A nanobody against a bacterial carboxypeptidase regulatory-like domain

The surface this nanobody covers combines short strands with loops, where exposed hydrophobic side chains lie among charged ones. It belongs to a bacterial carboxypeptidase regulatory-like domain-containing protein. Every structure and binding outcome here comes from prediction, and none from experiment.

Target: MRNVVFAIAILILAACSPNTPTPANSGIEGQVFIGPMCPVVREGEECPDEPYQAALTVNSLTGERIVQVQTDEEGRFRIPLPPGEYILHPESPNRLPFAGDQTVTVVEGSFTQVTVNYDSGIR

Starting binder: QVQLVESGGGLVQAGGSLRLSCAASGFTISNLNVYWYRQAPGKEREWVAAINDRGGKKEYADSVKGRFTISRDNAKNTVYLQMNSLKPEDTAVYYCYVNRRGDYWGQGTQVTVSA

The predicted pose of the binder on its target:
């Protein structure tokens, strides 16, 4: 006859699972527009800016490229980034349309809202 | 609550100088392109100058290039138009303009240049 042995172990508190990264609790988000969309004239005629699909490049303050995104067709974007300071660089394929760089501060736990306004060159 | 207010217009003799200001309230202009336009009596409004965000790019109409300088002070939420070597044909109402999800104009400031 042989006896059966039960060895039981243990498990413990492996709850030391680190705070390993939800990838995206901070970053930059917003929308890109372009205007003016017609020669600016007077009298109640509205010529509002329009959503604009663009490429946006995020650089470090020292100029190193971090990421590039395309907006959707309505100019919307969402760029997950760790907390820090960044340069948001809108790409300009020609001299116009043009939008200038923005320095953006990203804080933990939120997305910084940014609007990008391209100059269409229409006068 | 969103407002652009021009100031600094007046009467000046030809060859003189004026500095126009465009102060914004209810919104921040540092990330916006800001434009100066002018309208002389009986004429259509015409573009004069532009400054894009943060002041990186400045553009001028040919008729004012070399005489007018656009600038901004983002700490004061204000854009300026320095007008030098003024001529009678510069006589107009001057407007600042921003396209910020709609057309925003100031009330205008009169500039009159006498011969």
């Amino acid at each position: 006859m042989r006896n059966v042995v039960f060895a039981i172990a243990i498990l413990i508190l492996a709850a030391c699972s680190p705070n390993t990264p939800t990838p995206a609790n901070s970053g930059i988000e917003g929308q890109v527009f372009i205007g003016p969309m017609c020669p600016v004239v007077r009298e109640g005629e509205e010529c509002p800016d329009e959503p604009y699909q663009a490429a946006l490049t995020v650089n470090s303050l020292t100029g190193e490229r971090i990421v590039q995104v395309q907006t959707d067709e309505e100019g919307r974007f969402r760029i997950p980034l760790p907390p820090g300071e960044y340069i948001l660089h809108p790409e300009s394929p020609n001299r116009l349309p043009f939008a200038g760089d923005q320095t953006v501060t990203v804080v933990e736990g939120s997305f910084t809202q940014v609007t990008v306004n391209y100059d269409s060159g229409i006068r | 609550q969103v407002q652009l207010v021009e100031s600094g217009g007046g009467l000046v003799q030809a060859g003189g100088s004026l500095r126009l200001s465009c102060a914004a309230s209810g919104f921040t202009i540092s990330n916006l392109n800001v434009y100066w336009y002018r309208q002389a009596p009986g004429k259509e409004r015409e573009w004069v100058a532009a400054i894009n965000d943060r002041g990186g790019k400045k553009e001028y109409a040919d008729s004012v290039k070399g005489r007018f300088t656009i600038s901004r002070d983002n700490a004061k939420n204000t854009v300026y138009l320095q007008m030098n070597s003024l001529k009678p044909e510069d006589t107009a109402v001057y407007y600042c303009y921003v396209n910020r999800r709609g057309d925003y104009w100031g009330q205008g400031t009169q500039v009159t240049v006498s011969a």

Numbering is sequential along each chain, not by an antibody scheme. Each design changes the running best, initially the starting binder, and is compared with it.

The first design pairs Y35V in CDR1 with R101A in CDR3. Y35 lies against target P36, D119 and R123, hydrogen bonding to D119, while R101 rests on target F33. When you put both into the binder, predicted affinity falls. No reliable pose emerges, perhaps because the smaller side chains cannot reach these partners.

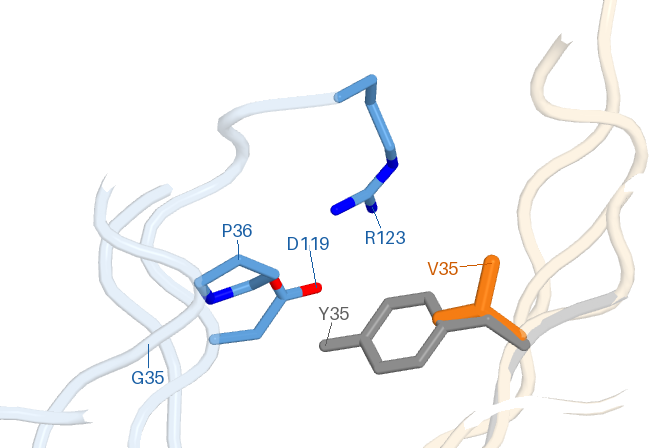
Y35V overlaid on the earlier pose near target P36, D119 and R123, with the old side chain gray, the new orange and target residues blue. Each close-up shows one of several predicted models, with close polar atoms joined by dashes; the text follows the consensus of the predictions, so the two can differ.

Next come N31H in CDR1, where asparagine grazes target Q102 and N117, and N99H in CDR3, where it meets target D49. Given these, the binder is predicted to bind worse. Its placement becomes uncertain, and either ring could be a poor fit.

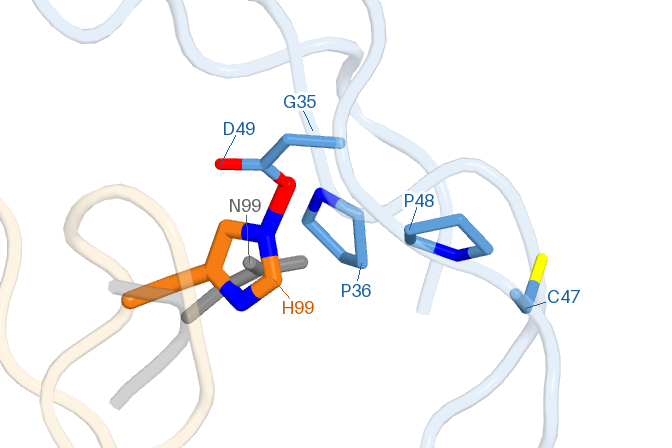
N99H near target P36 and D49.

D53S in CDR2 and D103Q in CDR3 replace aspartates that hydrogen bond to the target backbone at G100 and C47, respectively. D103 also sits near the like-charged target E46. Predicted binding worsens, with no dependable pose. Relieving that repulsion apparently cannot offset whatever the pair costs.

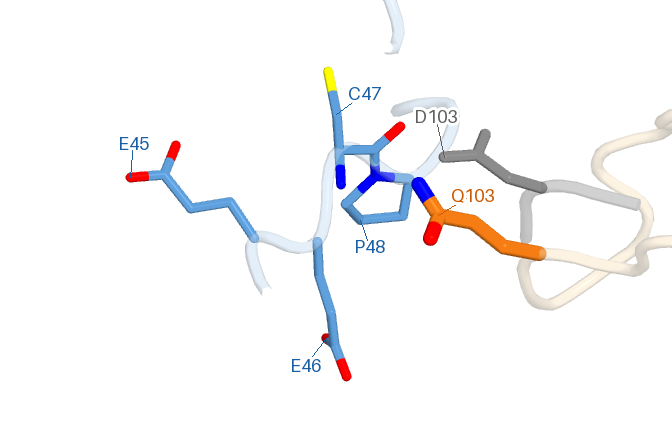
D103Q near target E46 and C47.

Y35W enlarges the ring beside target P36, D119 and R123, while R100N shortens a CDR3 residue that brushes target D49. With both, predicted affinity falls and the pose is unresolved. Tryptophan lacks the hydroxyl that tyrosine can offer D119, which may matter.

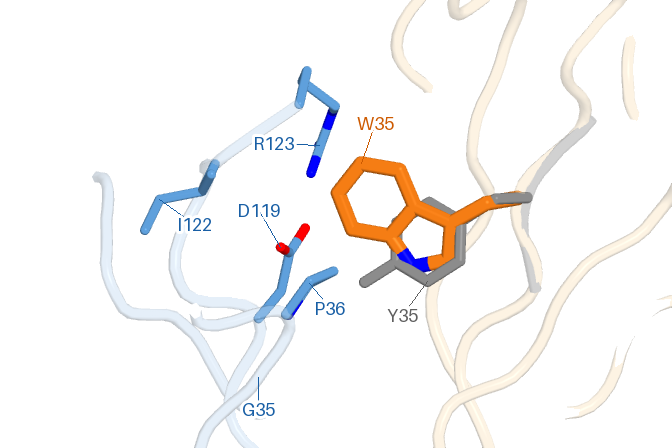
Y35W overlaid on the earlier pose near target P36, D119 and R123.

N99T alone replaces the asparagine against target D49. The binder is expected to bind better, and this becomes the running best. T99 hydrogen bonds to D49 and leans on target P36. Its hydroxyl and methyl plausibly suit a spot between an acid and a proline.

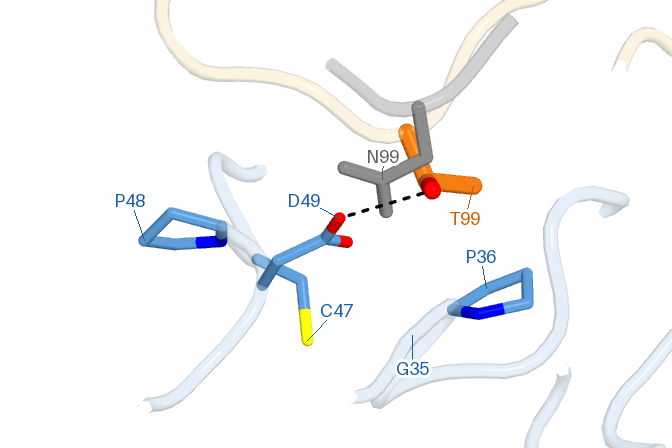
N99T near target P36 and D49.

D53S now accompanies R101Q. In the running best, D53 only skims target G100, and R101 has no stable partner. Predicted binding worsens and no trustworthy pose forms, which such sparse contacts do not explain.

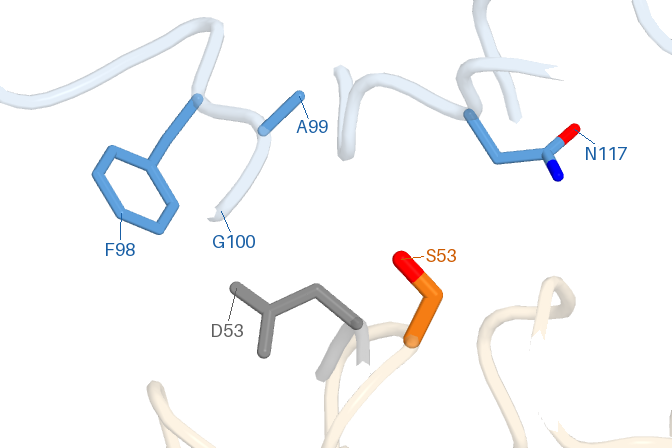
D53S near target G100 and N117.

G55A in CDR2 and Y104K in CDR3 alter residues with no lasting target contact. When you put them in, predicted affinity holds, so the running best stays. A55 reaches target F98, K104 finds no partner, and framework R45 loses touch with target E43. The gain and loss may cancel.

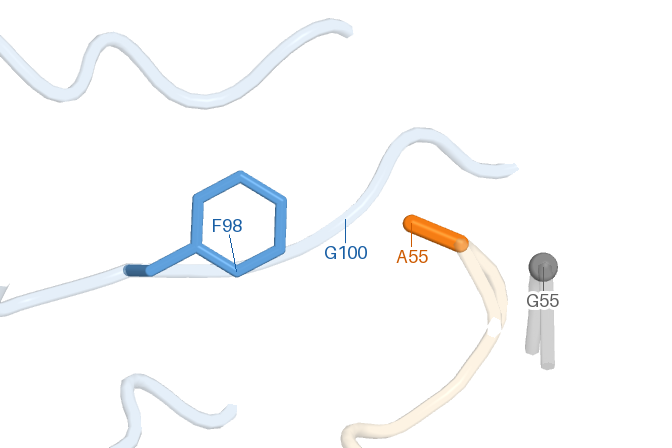
G55A near target F98 and G100.

N52L and R54G both lie in CDR2. N52 currently has no firm contact, while R54 lies against target Q102 and hydrogen bonds to it. Given these, the binder is predicted to bind far better, and both carry forward. L52 settles against target F98 and D119, while G54 gives up Q102. Leucine covering an aromatic ring is an attractive explanation, though glycine may also let the loop relax.

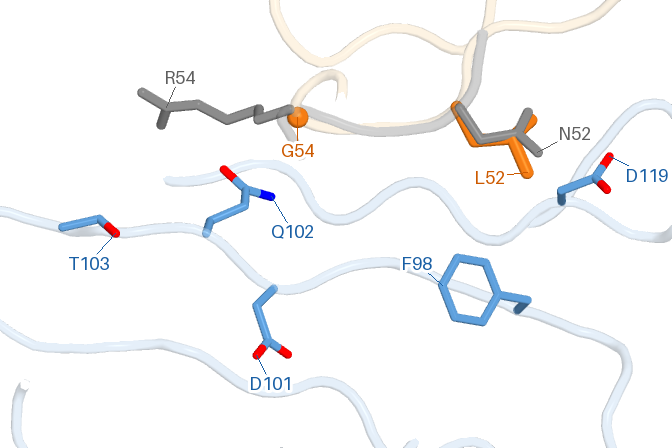
N52L and R54G near target F98, Q102 and D119.

N33W replaces a CDR1 residue hydrogen bonded to the backbone of target N117, and A50T a CDR2 residue just reaching target R123. Predicted binding worsens sharply, leaving no credible pose. The lost bond or the added bulk could be responsible.

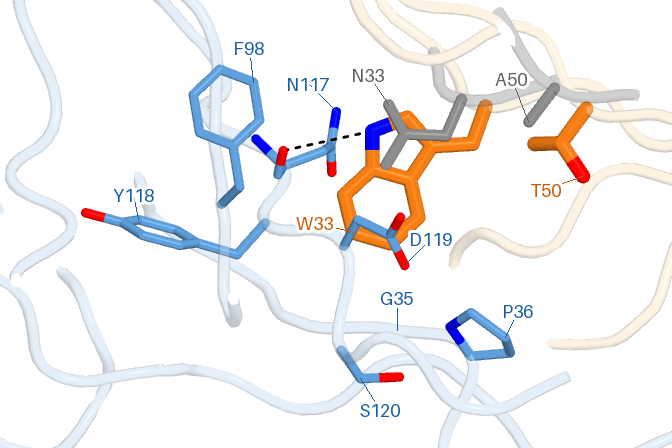
N33W and A50T near target N117 and D119.

Y35P alone replaces the tyrosine that touches target P36 and R123 and bonds to D119. Predicted affinity falls steeply, and the binder finds no definite position. Proline cannot donate that hydrogen bond and may also distort the strand.

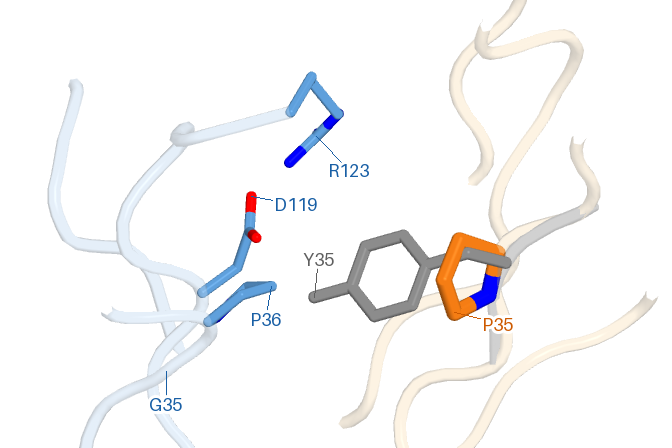
Y35P overlaid on the earlier pose near target P36, D119 and R123.

L52W enlarges the residue against target F98 and D119, and R100L replaces the arginine grazing target D49. Given both, the binder is expected to bind far worse. No reliable pose remains. Tryptophan may overfill the space, or leucine may sit poorly near the acid.

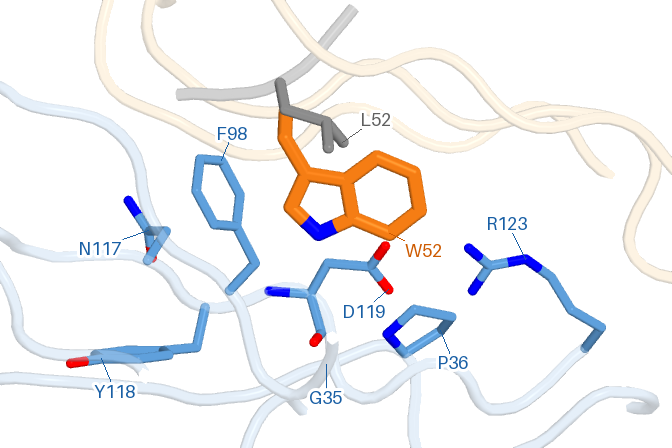
L52W near target F98 and D119.

L32N and V34M lie in CDR1, where L32 brushes target N117 and V34 has no steady contact. Predicted binding improves, making this the running best. Both positions keep much the same contacts, though binder D103 now nestles against target C47. The benefit may be indirect, through loop shape.

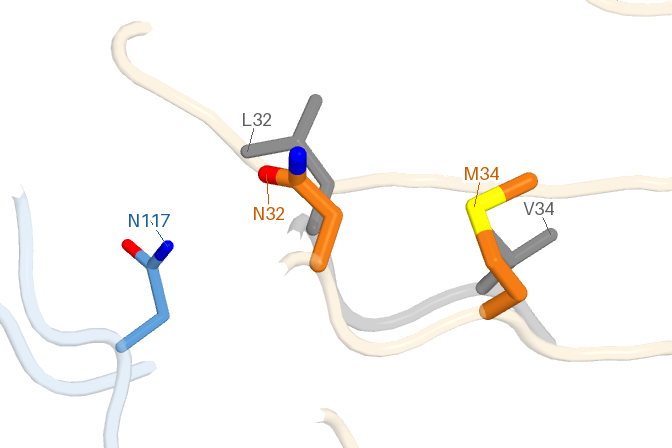
L32N and V34M with target N117.

G55A returns with G102I in CDR3. The glycines lightly touch target G100 and D101, and target P48 and D49, respectively. When you put both in, predicted affinity falls sharply. Neither replacement holds a contact, binder D103 loses target C47, and binder T99 switches its bond from the backbone of target D49 to the side chain. Since G55A was tolerated earlier, isoleucine distorting CDR3 is the likelier cause, though it is not isolated.

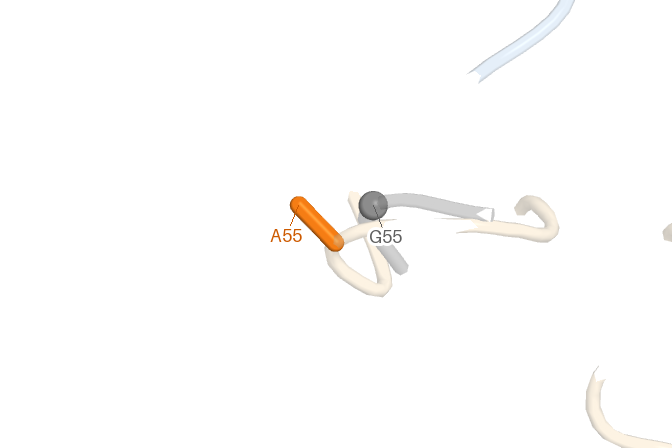
G55A, with no target residue close enough to draw.

R101Q alone replaces an arginine that now rests on target F33 and bonds through its backbone to target D49. The binder is predicted to bind far worse. Q101 keeps F33 but loses that bond, T99 again leaves the D49 backbone, and D103 stops packing against target C47. A new salt bridge from binder E59 to target R95 does not compensate. Arginine's charge may help hold CDR3 against this acidic loop.

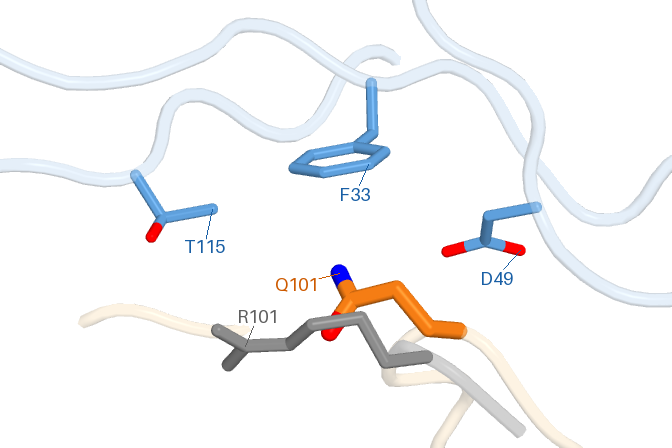
R101Q near target F33 and D49.

Y35P is tried on this running best, where tyrosine touches target P36 and bonds to D119. Predicted binding worsens greatly, again without a settled pose. The intervening changes apparently leave the tyrosine just as necessary.

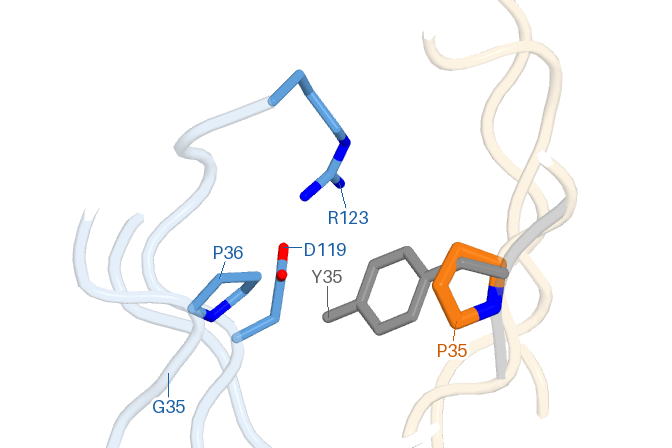
Y35P overlaid on the earlier pose near target P36 and D119.

R100G replaces the arginine skimming target D49, and D103Q the aspartate that packs against target C47 and bonds to its backbone. With both, predicted affinity falls steeply. Binder G100 makes backbone bonds to D49, and Q103 keeps C47 while adding target E46. However, binder T99 loses target G35 and the D49 backbone, and framework R45 loses target V41. Local gains may come at the cost of the wider fit.

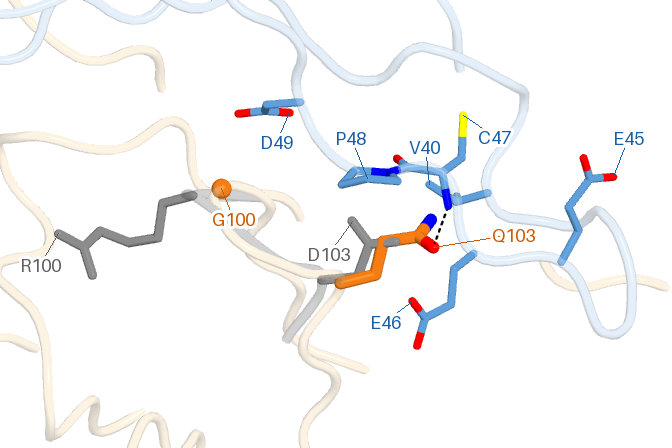
R100G and D103Q near target E46, C47 and D49.

N33G and Y35T replace the residues bonded to the target's N117 backbone and D119 side chain. Given these, the binder is expected to bind far worse. No convincing pose appears, plausibly because two neighboring anchors go together.

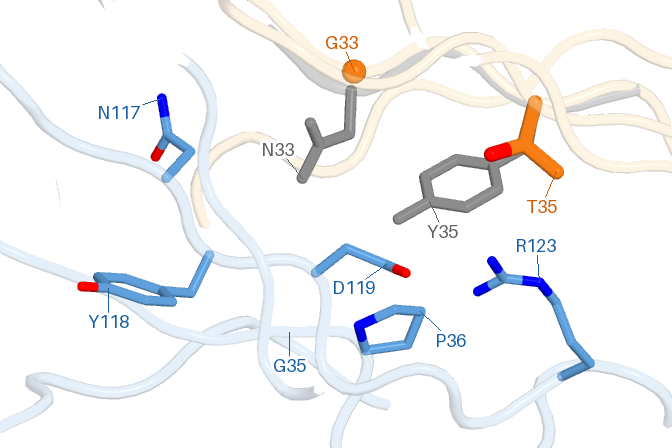
N33G and Y35T overlaid on the earlier pose near target N117 and D119.

Y35W returns with R100I, replacing the tyrosine at target P36 and D119 and the arginine grazing target D49. Predicted binding worsens sharply, and the pose is undetermined. Another aromatic ring seems no substitute for tyrosine, although position 100 may share the blame.

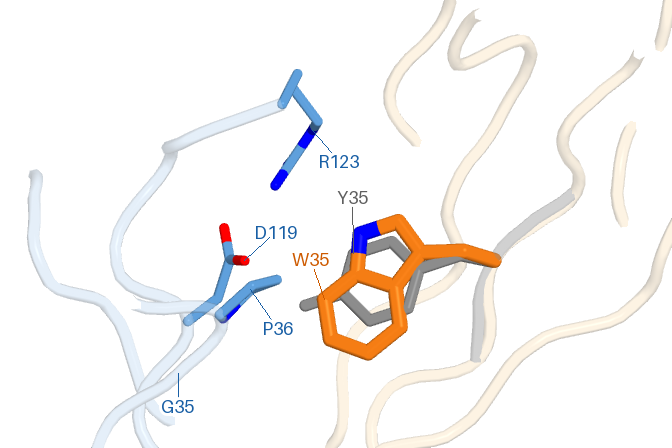
Y35W overlaid on the earlier pose near target P36 and D119.

S30E changes a CDR1 residue with no steady contact, and D53S one that skims target G100 and N117. When you put both in, predicted affinity rises, and both are kept. E30 finds no partner, but S53 makes a backbone-to-backbone bond with G100 and also bonds to the N117 backbone. Binder D103 gains target P48. Serine may fit closer here, so its earlier losses could reflect the accompanying changes or the different CDR2 around it.

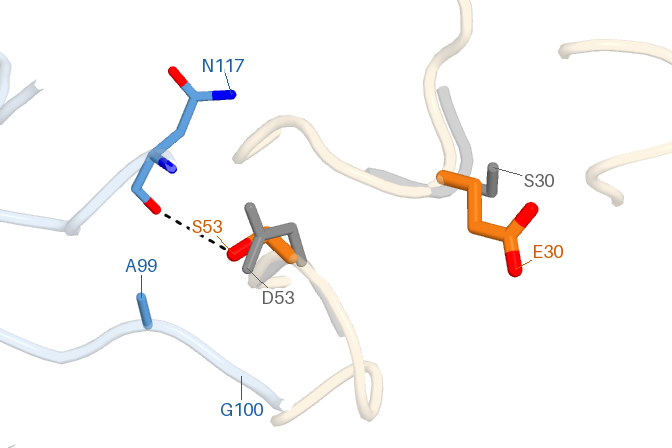
S30E and D53S near target G100 and N117.

This is the best design overall, carrying S30E, L32N, V34M, N52L, D53S, R54G and N99T. It has a confidently modelled interface and is predicted to bind far better than the start.

Final binder: QVQLVESGGGLVQAGGSLRLSCAASGFTIENNNMYWYRQAPGKEREWVAAILSGGGKKEYADSVKGRFTISRDNAKNTVYLQMNSLKPEDTAVYYCYVTRRGDYWGQGTQVTVSA

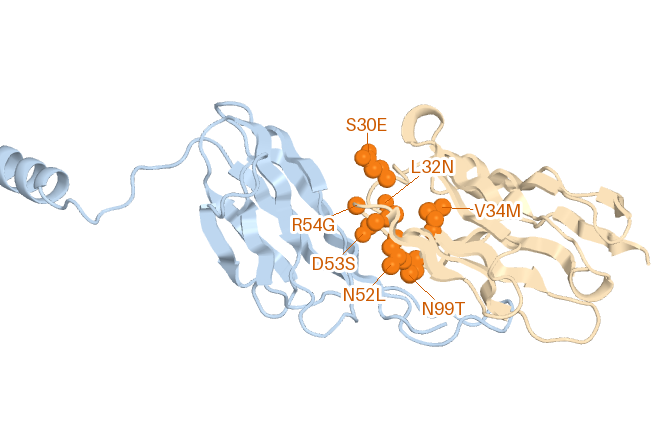
The final complex, with the target pale blue, the binder pale orange and changed side chains as orange spheres.

The predictions favor a binder that grips two regions of this target. Along the strand bearing target N117 and D119, they favor small polar residues at binder positions 31 to 33 and 53, and tyrosine at 35 to bond with D119. Nearby, a medium hydrophobic residue such as L52 covers target F98, and binder E59 pairs with target R123.

At the target's loop from V40 to D49, the predictions favor binder Y37, Y97 and W105 around V40, although these were never varied. In CDR3 they favor threonine at 99 against target P36 and the D49 backbone, arginine at 101 to cover F33 and pair with D49, and aspartate at 103 bonded to the C47 backbone.

They disfavor replacing binder Y35 or R101. With less certainty, because the changes came in pairs, they also disfavor tryptophan at 33 or 52, histidine at 99, isoleucine at 102, and replacing R100 or D103.